The starting design was a 92-residue minibinder directed at an ASCH domain-containing protein from Halobacteriales archaeon QS_4_69_34.

Target sequence: MSLLFQPEHVESIRAGTKTATRRDWAEAYGRPAVGSVRMAVTEPFTSDDECDCYIAIEDVYRQPLGAMDEADARAEGGYTLTEFRDAWREINGDGAWNGGTVVDVIEFRYVGRRRPTER

Starting binder sequence: GVNKKDLKKLLEFLEKNNGKEFIKELRKVLRNKKLSKEEKIKKAKKVGEKYIKGDKEAYKLFEAIVDDYFDTGEMLEFVEFLAGKFLGIPYF

The two are predicted to dock like this:
């Protein structure tokens, strides 16, 4: 299982400036397991041979958008909170930013250009 | 299963054949939280029938993608990729 990102967000992941992503997933969709390593990809159907950005999932939880602070926005890729809200509305619609809207938060760290070997 | 070569074929078709309207309607279906998984599958295929059924190869490819991604739970991310490409809507 992989997580899809824009190319500039993959660059931010590699740089260590993006360590979280928020997704407005339906309850029925599977979430990545904490402790797993996932491909961070810019296209669907990317294989391990093609992928050069791997992330380790550190936490997965749900939280209201209104609970975000400036540090949370920075973790999304160097955003201010205002910038992140604008981007969220562009993706999800103008009415999608509601402080009570609960979304999935996936926290992770960059672990390399190749899948790490197990200990 | 569906692979990147199959994806490129579908993208080429959509670039030539009203891909923006197809993606807008498909995205509305997938983002509707009131629909069950089964309802989303049915409605997504109806959108494909409306916009791409006239090309048997493209429709079969789309249908295979829908079936594969709803089994894995990745259909929303696939549609957001398409929205980025055809509608200019960035994905996080």
């Amino acid at each position: 299982m992989s997580l899809l990102f824009q190319p500039e967000h993959v660059e931010s992941i590699r740089a260590g400036t993006k360590t979280a992503t928020r997704r407005d997933w339906a309850e029925a969709y599977g979430r990545p397991a904490v402790g797993s390593v996932r491909m961070a990809v810019t296209e669907p159907f990317t294989s391990d041979d093609e992928c050069d950005c791997y992330i380790a999932i550190e936490d997965v939880y749900r939280q209201p958008l209104g609970a975000m602070d400036e540090a949370d926005a920075r973790a999304e890729g160097g955003y201010t909170l205002t910038e992140f809200r604008d981007a969220w509305r562009e993706i999800n619609g103008d009415g999608a930013w509601n402080g009570g809207t609960v979304v999935d938060v996936i926290e992770f760290r960059y672990v390399g250009r190749r899948r790490p070997t197990e200990r | 299963g569906v692979n990147k070569k199959d994806l490129k074929k579908l993208l080429e078709f959509l670039e030539k054949n009203n891909g923006k309207e197809f993606i807008k309607e498909l995205r509305k279906v997938l983002r509707n939280k009131k629909l069950s998984k089964e309802e989303k599958i049915k409605k997504a295929k109806k959108v494909g029938e409306k916009y791409i059924k006239g090309d048997k190869e493209a429709y079969k490819l789309f249908e295979a993608i829908v079936d594969d991604y709803f089994d894995t739970g990745e259909m929303l991310e696939f549609v957001e990729f398409l929205a980025g490409k055809f509608l200019g809507i960035p994905y996080f």

All structures and changes in binding described here were computed, and none was measured in the laboratory.

The binder gathered V2, L7, Y69, F78 and F81 around the target loop bearing P44 and F45, while its K4 formed salt bridges with target E43 and E50. From helix 5, binder E77 paired with target R23 and L76 rested on target Y29. Helix 2 offered hydrogen bonds from R27 and R31 to target I91 and N92. At the binder's C-terminus, Y91 lay against target L4, and F92 sat among target residues including F84, W88 and I91. Each trial modified the best design so far, called the parent.

Trial 1 combined L7F and I23V, and was predicted to improve binding. In binder helix 1, phenylalanine covered target P44 and F45 as leucine had, plausibly offering a broader face to those two rings. Position 23, in helix 2, had no stable target contact in either form. Both substitutions were kept.

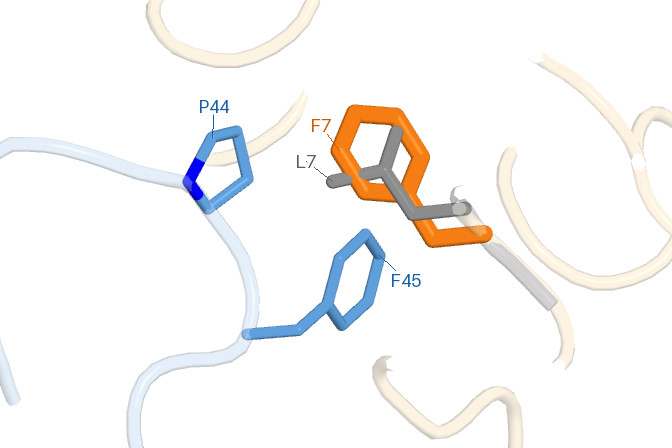
L7F beside target P44 and F45, with the old side chain in gray, the new one in orange and target residues in blue. Throughout, dashed lines are the polar contacts of just the one model drawn; the text follows the consensus of the predictions, so the two can differ.

In trial 2, T72N and F78G together impaired predicted binding. The binder's loop position 72 lost its faint contact with target Y29, and glycine in helix 5 only grazed target P44, no longer reaching F45. Binder I65 also left target F45. Glycine removes nonpolar surface and tends to destabilize helices, either of which could have contributed. The parent stayed.

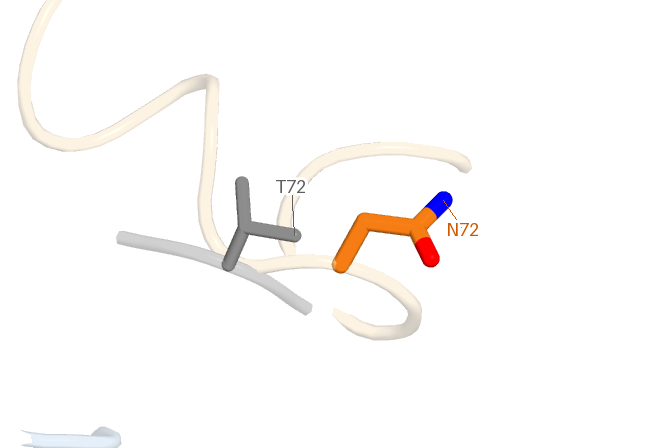
T72N, with no target residue near enough to be drawn.

Trial 3 introduced F7E and Y69W, a pair predicted to weaken binding. Binder E7 still lay on target P44 and F45, but brought a negative charge close to target E43. The tryptophan in helix 4 added target P44 to its existing F45 contact. Charge repulsion may have outweighed that extra packing, and neither substitution was retained.

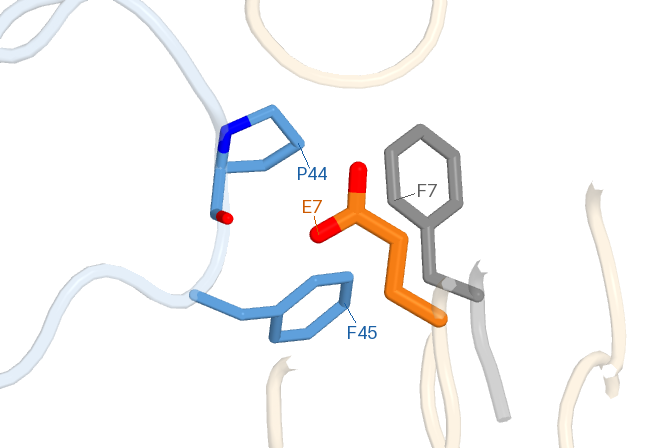
F7E next to target P44 and F45.

With E77D and F78V in trial 4, predicted binding improved. Both lay in binder helix 5. The shorter aspartate preserved the salt bridge to target R23 and the hydrogen bond to the target L4 backbone. Valine settled against target P44 and F45, which phenylalanine had only brushed, suggesting that a compact side chain fitted better. Binder D71 also gained a backbone hydrogen bond with target G30. This design became the parent.

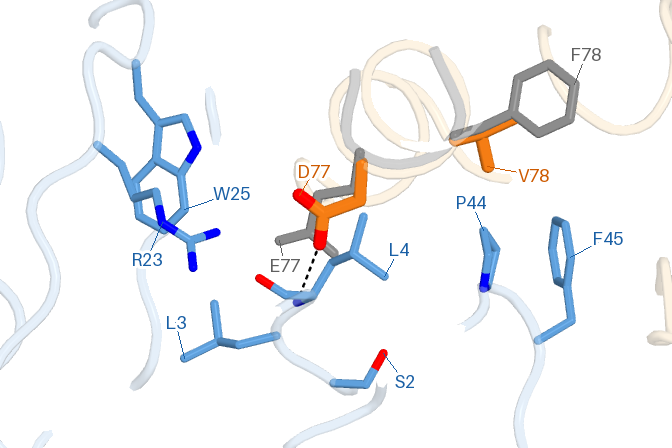
E77D and F78V among target residues including L4, R23, P44 and F45.

Trial 5 paired R27H with F92T and was predicted to impair binding. Binder H27 did not maintain arginine's hydrogen bond to the target I91 backbone. The terminal threonine found hydrogen bonds with target H9, K18 and R22, but lost the packing against target I91, and binder D77 lost its salt bridge. The new polar contacts apparently did not compensate, so the pair was dropped.

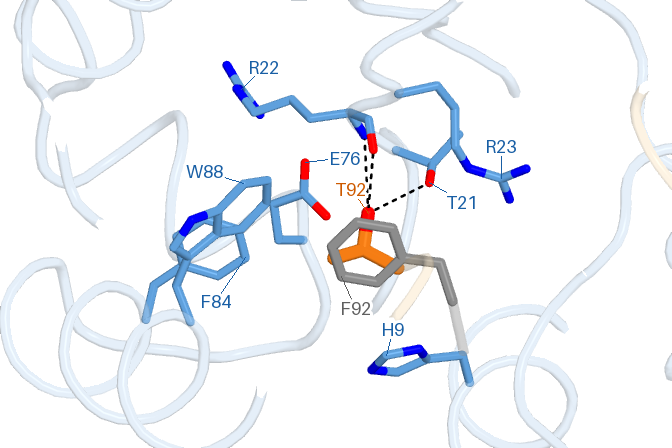
F92T with target residues including H9, R22, F84 and W88.

L30V and F81Y, tested in trial 6, were predicted to improve binding. Position 30 in binder helix 2 remained at the fringe of target Y29. In helix 5, tyrosine kept the contacts with target E43 and P44 and extended to target L4. A ring with a polar tip may suit this partly charged surface, though its effect was not isolated. Both were carried forward.

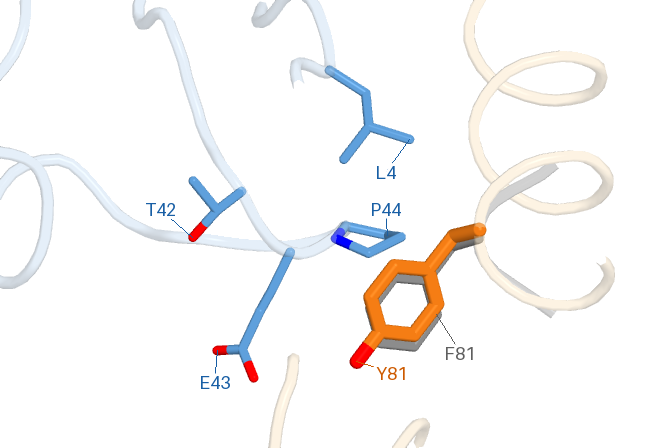
F81Y with target L4, T42, E43 and P44.

Predicted binding declined in trial 7, which made F7L and T72S. Binder L7 still met target P44 and F45, while S72 lost threonine's light touch on target G30. Although binder Y81 gained a hydrogen bond to target E43, the D77 salt bridge disappeared, as did hydrogen bonds from binder K4 and D71. The parent was retained.

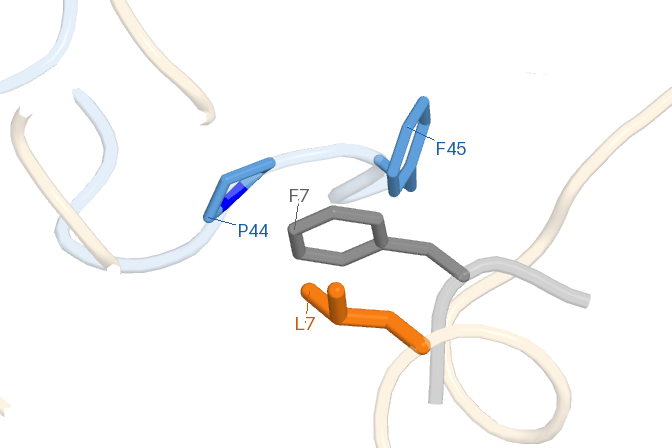
F7L against target P44 and F45.

Trial 8 brought K4E and K40R, and was predicted to impair binding severely. In binder helix 1, K4 had formed salt bridges with target E43 and E50 and a hydrogen bond with target T46. Glutamate lost these and faced the two acids with a like charge. Position 40 in helix 3 stayed peripheral, making the charge reversal the likelier cause. Both were discarded.

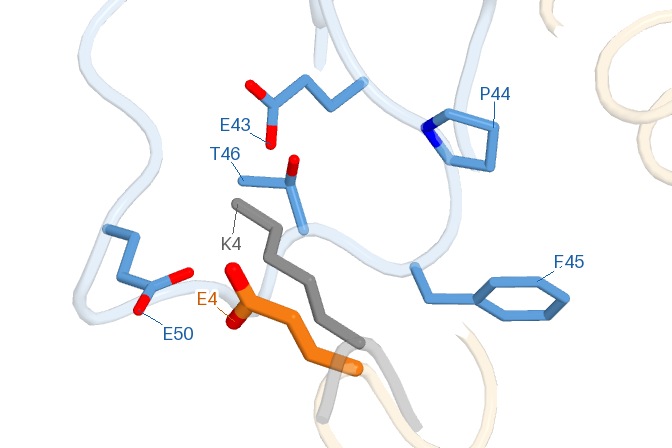
K4E facing target E43, P44, F45, T46 and E50.

In trial 9, F7L with P90K was predicted to impair binding. Leucine again retained the contacts with target P44 and F45. In the binder's tail, proline had packed against target E90, whereas lysine merely skimmed target Q6 and I91 and formed no salt bridge. A smaller residue at 7 or a looser tail could explain the result, and the parent stood.

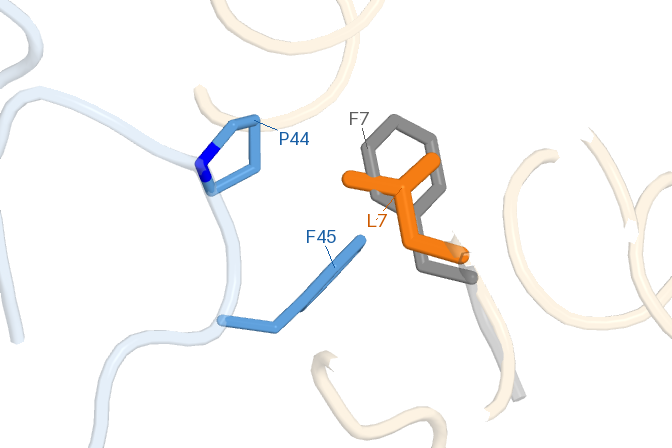
F7L near target P44 and F45.

Trial 10 tested Y91I alone, and predicted binding weakened. Isoleucine in the binder's tail preserved the packing on target L4, F5 and Q6 and the backbone hydrogen bond to Q6. It lacked the hydroxyl with which tyrosine had reached the target T42 backbone, suggesting that hydrophobic bulk alone was insufficient. Tyrosine stayed.

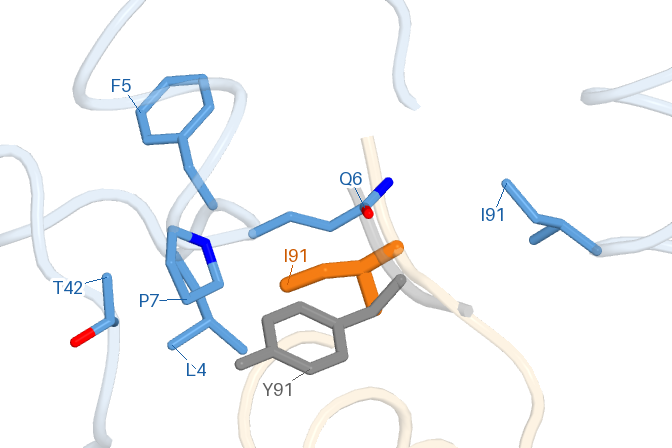
Y91I among target residues including L4, F5, Q6 and T42.

R27Q and E80D made up trial 11 and were predicted to impair binding. Like histidine earlier, glutamine at binder position 27 lost the hydrogen bond to the target I91 backbone, perhaps for want of arginine's reach. Position 80 in helix 5 only traded a marginal contact with target I91 for one with target L4. Neither was adopted.

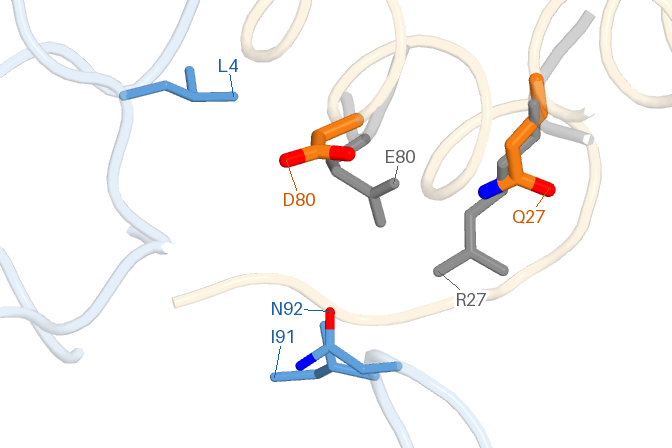
R27Q and E80D with target L4, I91 and N92.

For K4F and R27V in trial 12, the prediction was a large loss of binding. The complex could not be placed with confidence, so no new contacts could be interpreted. Chemically, phenylalanine could not replace lysine's salt bridges to target E43 and E50, nor could valine's side chain donate a hydrogen bond to target I91. The parent was unchanged.

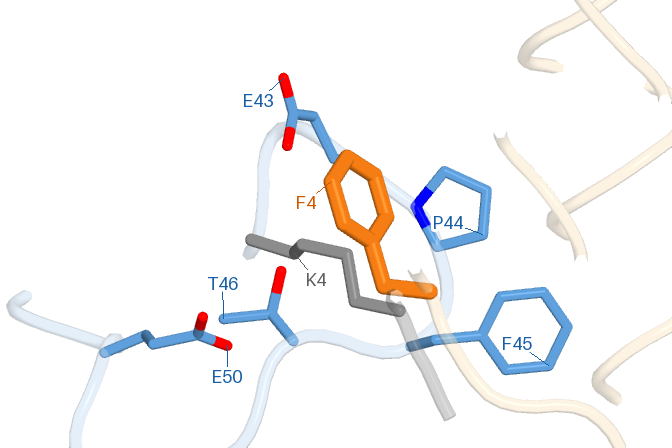
K4F with target E43, P44, F45, T46 and E50.

Trial 13 combined V78M and P90N, which impaired predicted binding. Binder M78 contacted target P44 and F45 just as valine had. In the tail, asparagine exchanged proline's packing on target E90 for glancing contacts with target Q6, E90 and I91. Both substitutions add flexibility, a possible reason for the decline, and both were set aside.

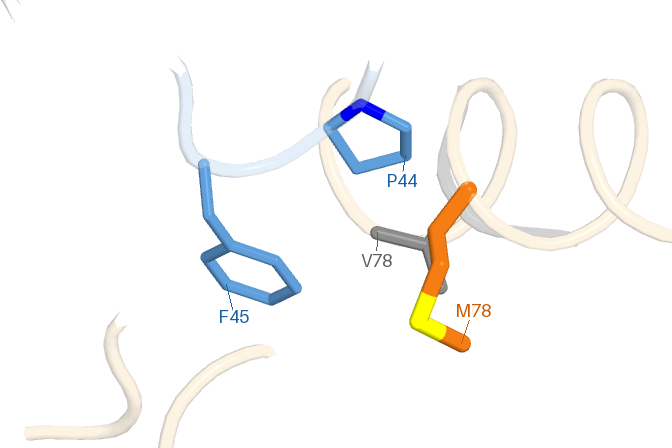
V78M beside target P44 and F45.

The helix 1 substitutions F7L and K8E, in trial 14, were predicted to impair binding. Binder L7 kept the same partners, but position 8 lost its slight contact with target E43, and binder K4 lost its hydrogen bond to target T46. Making this helix more negative probably suited the acidic patch poorly, although F7L may have contributed. The parent remained.

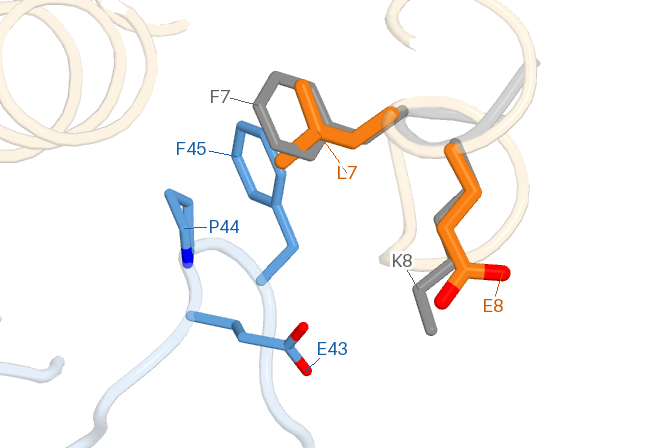
F7L and K8E with target E43, P44 and F45.

On its own, K40L in trial 15 was predicted to improve binding. Lysine in binder helix 3 had only skirted target A26 and Y29, whereas leucine packed against Y29, a natural partner for a nonpolar side chain. Nearby, binder V30 gained a backbone hydrogen bond to target Y29, and binder K33 settled on target D24 and A26. These gains seemingly outweighed lost contacts with target T46 and G30, and L40 joined the parent.

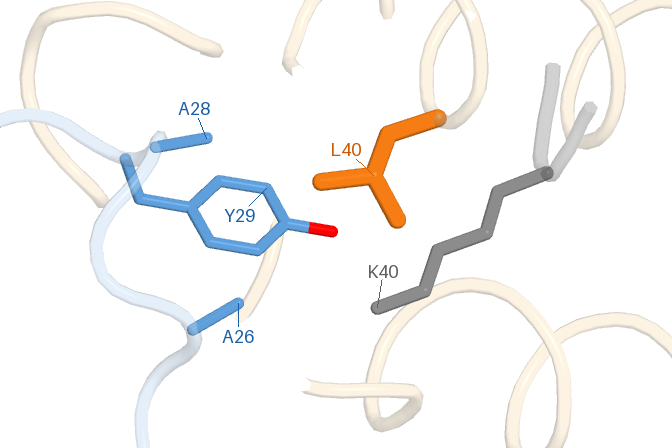
K40L with target A26, A28 and Y29.

Trial 16 made K33M and E74K, with predicted binding impaired. Methionine in the binder loop removed a like-charge encounter with target R62 and added packing on target W25, but gave up the salt bridge to target D24. In helix 5, lysine lost glutamate's packing on target M1 and its hydrogen bonds to target S2. The lost polar pairings probably dominated, and the substitutions were not kept.

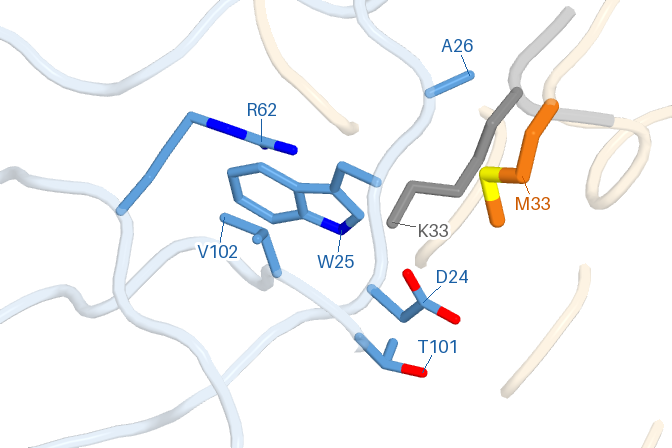
K33M among target residues including D24, W25, A26 and R62.

Reverting two helix 5 positions with D77E and Y81F, trial 17 was predicted to impair binding. Both residues kept their target partners, so their direct contacts did not explain the result. Elsewhere, binder T72 lost a backbone hydrogen bond to target R38 and binder M75 left target Y29, hinting at a small shift in seating. D77 and Y81 stayed.

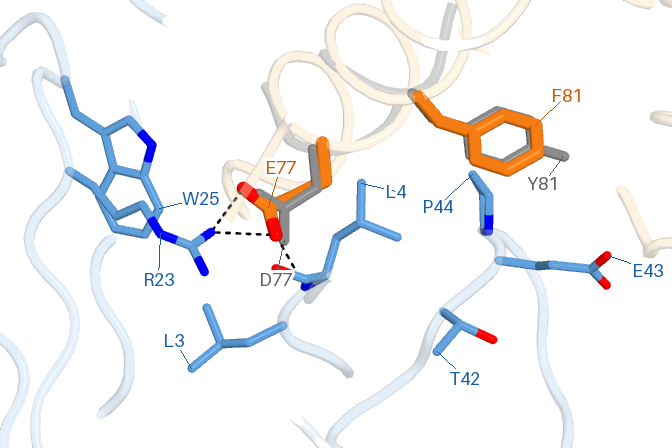
D77E and Y81F with target residues including L4, R23, E43 and P44.

N3T and T72S in trial 18 left predicted binding essentially unchanged. Both lay in binder loops. Position 3 still only brushed target F45, and serine preserved the contact with target M1 and the backbone hydrogen bond to target R38. This tolerance pointed toward F7L as the costlier substitution in trial 7, though the parents differed. The parent was kept.

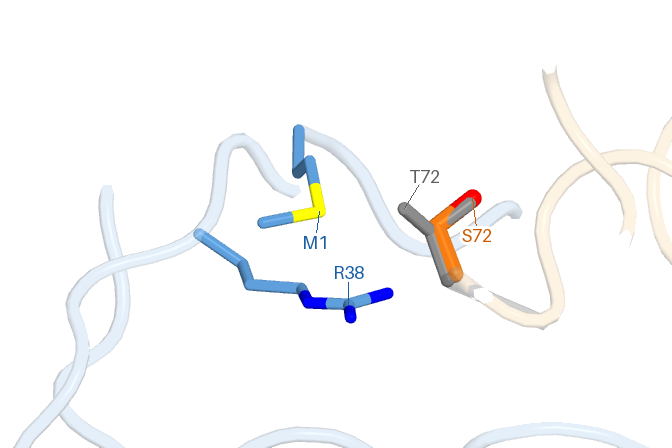
T72S with target M1 and R38.

Trial 19 joined F7L with E74M and was predicted to impair binding. Binder L7 still touched target P44 and F45. Methionine at binder position 74 packed on target F45 but abandoned target M1 and the hydrogen bonds to S2, and the T72 and M75 contacts with target R38 and Y29 vanished, as in trial 16. Glutamate may help hold this segment in place. Neither substitution was retained.

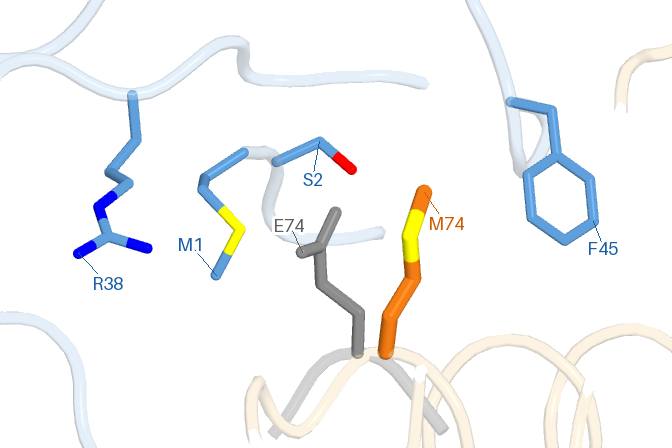
E74M with target M1, S2, R38 and F45.

The best design was therefore the one from trial 15, carrying L7F, I23V, L30V, K40L, E77D, F78V and F81Y. It had a confidently modelled interface and was predicted to bind far better than the start.

Final binder sequence: GVNKKDFKKLLEFLEKNNGKEFVKELRKVVRNKKLSKEELIKKAKKVGEKYIKGDKEAYKLFEAIVDDYFDTGEMLDVVEYLAGKFLGIPYF

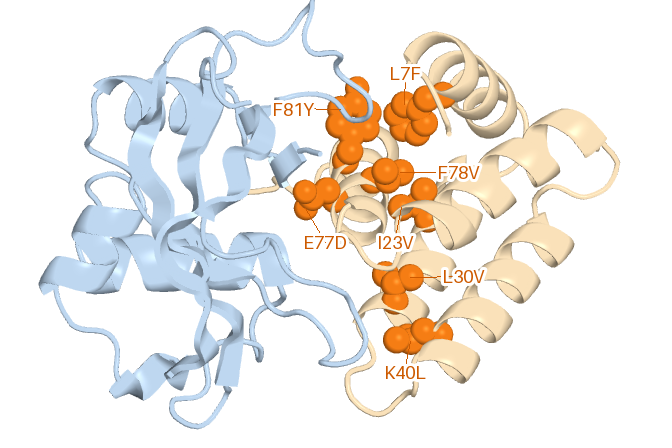
The final complex, with the target in pale blue, the binder in pale orange and side chains that differ from the start as orange spheres.

For this target, the predictions favored nonpolar cover over P44 and F45, supplied by binder F7, a compact V78 and Y81, with support from I65 and Y69. Every trial that returned position 7 to leucine weakened predicted binding, though always alongside another substitution. Target Y29 offered a second hydrophobic site, where binder L40 gave an isolated gain. In the binder's tail, the predictions favored proline at 90, tyrosine at 91 to reach the target T42 backbone, and phenylalanine at 92 against target F84, W88 and I91.

Around that packing, the favored binder residues were polar and well matched: K4 facing target E43 and E50, D77 facing target R23, E74 at target S2, K33 at target D24 and R27 at the target I91 backbone. Most of these preferences were inferred from paired substitutions. The predictions argued against acidic residues at binder positions 4, 7 and 8, against glycine at 78, and against trading established salt bridges or hydrogen bonds for nonpolar bulk. Both of the largest predicted losses involved replacing K4.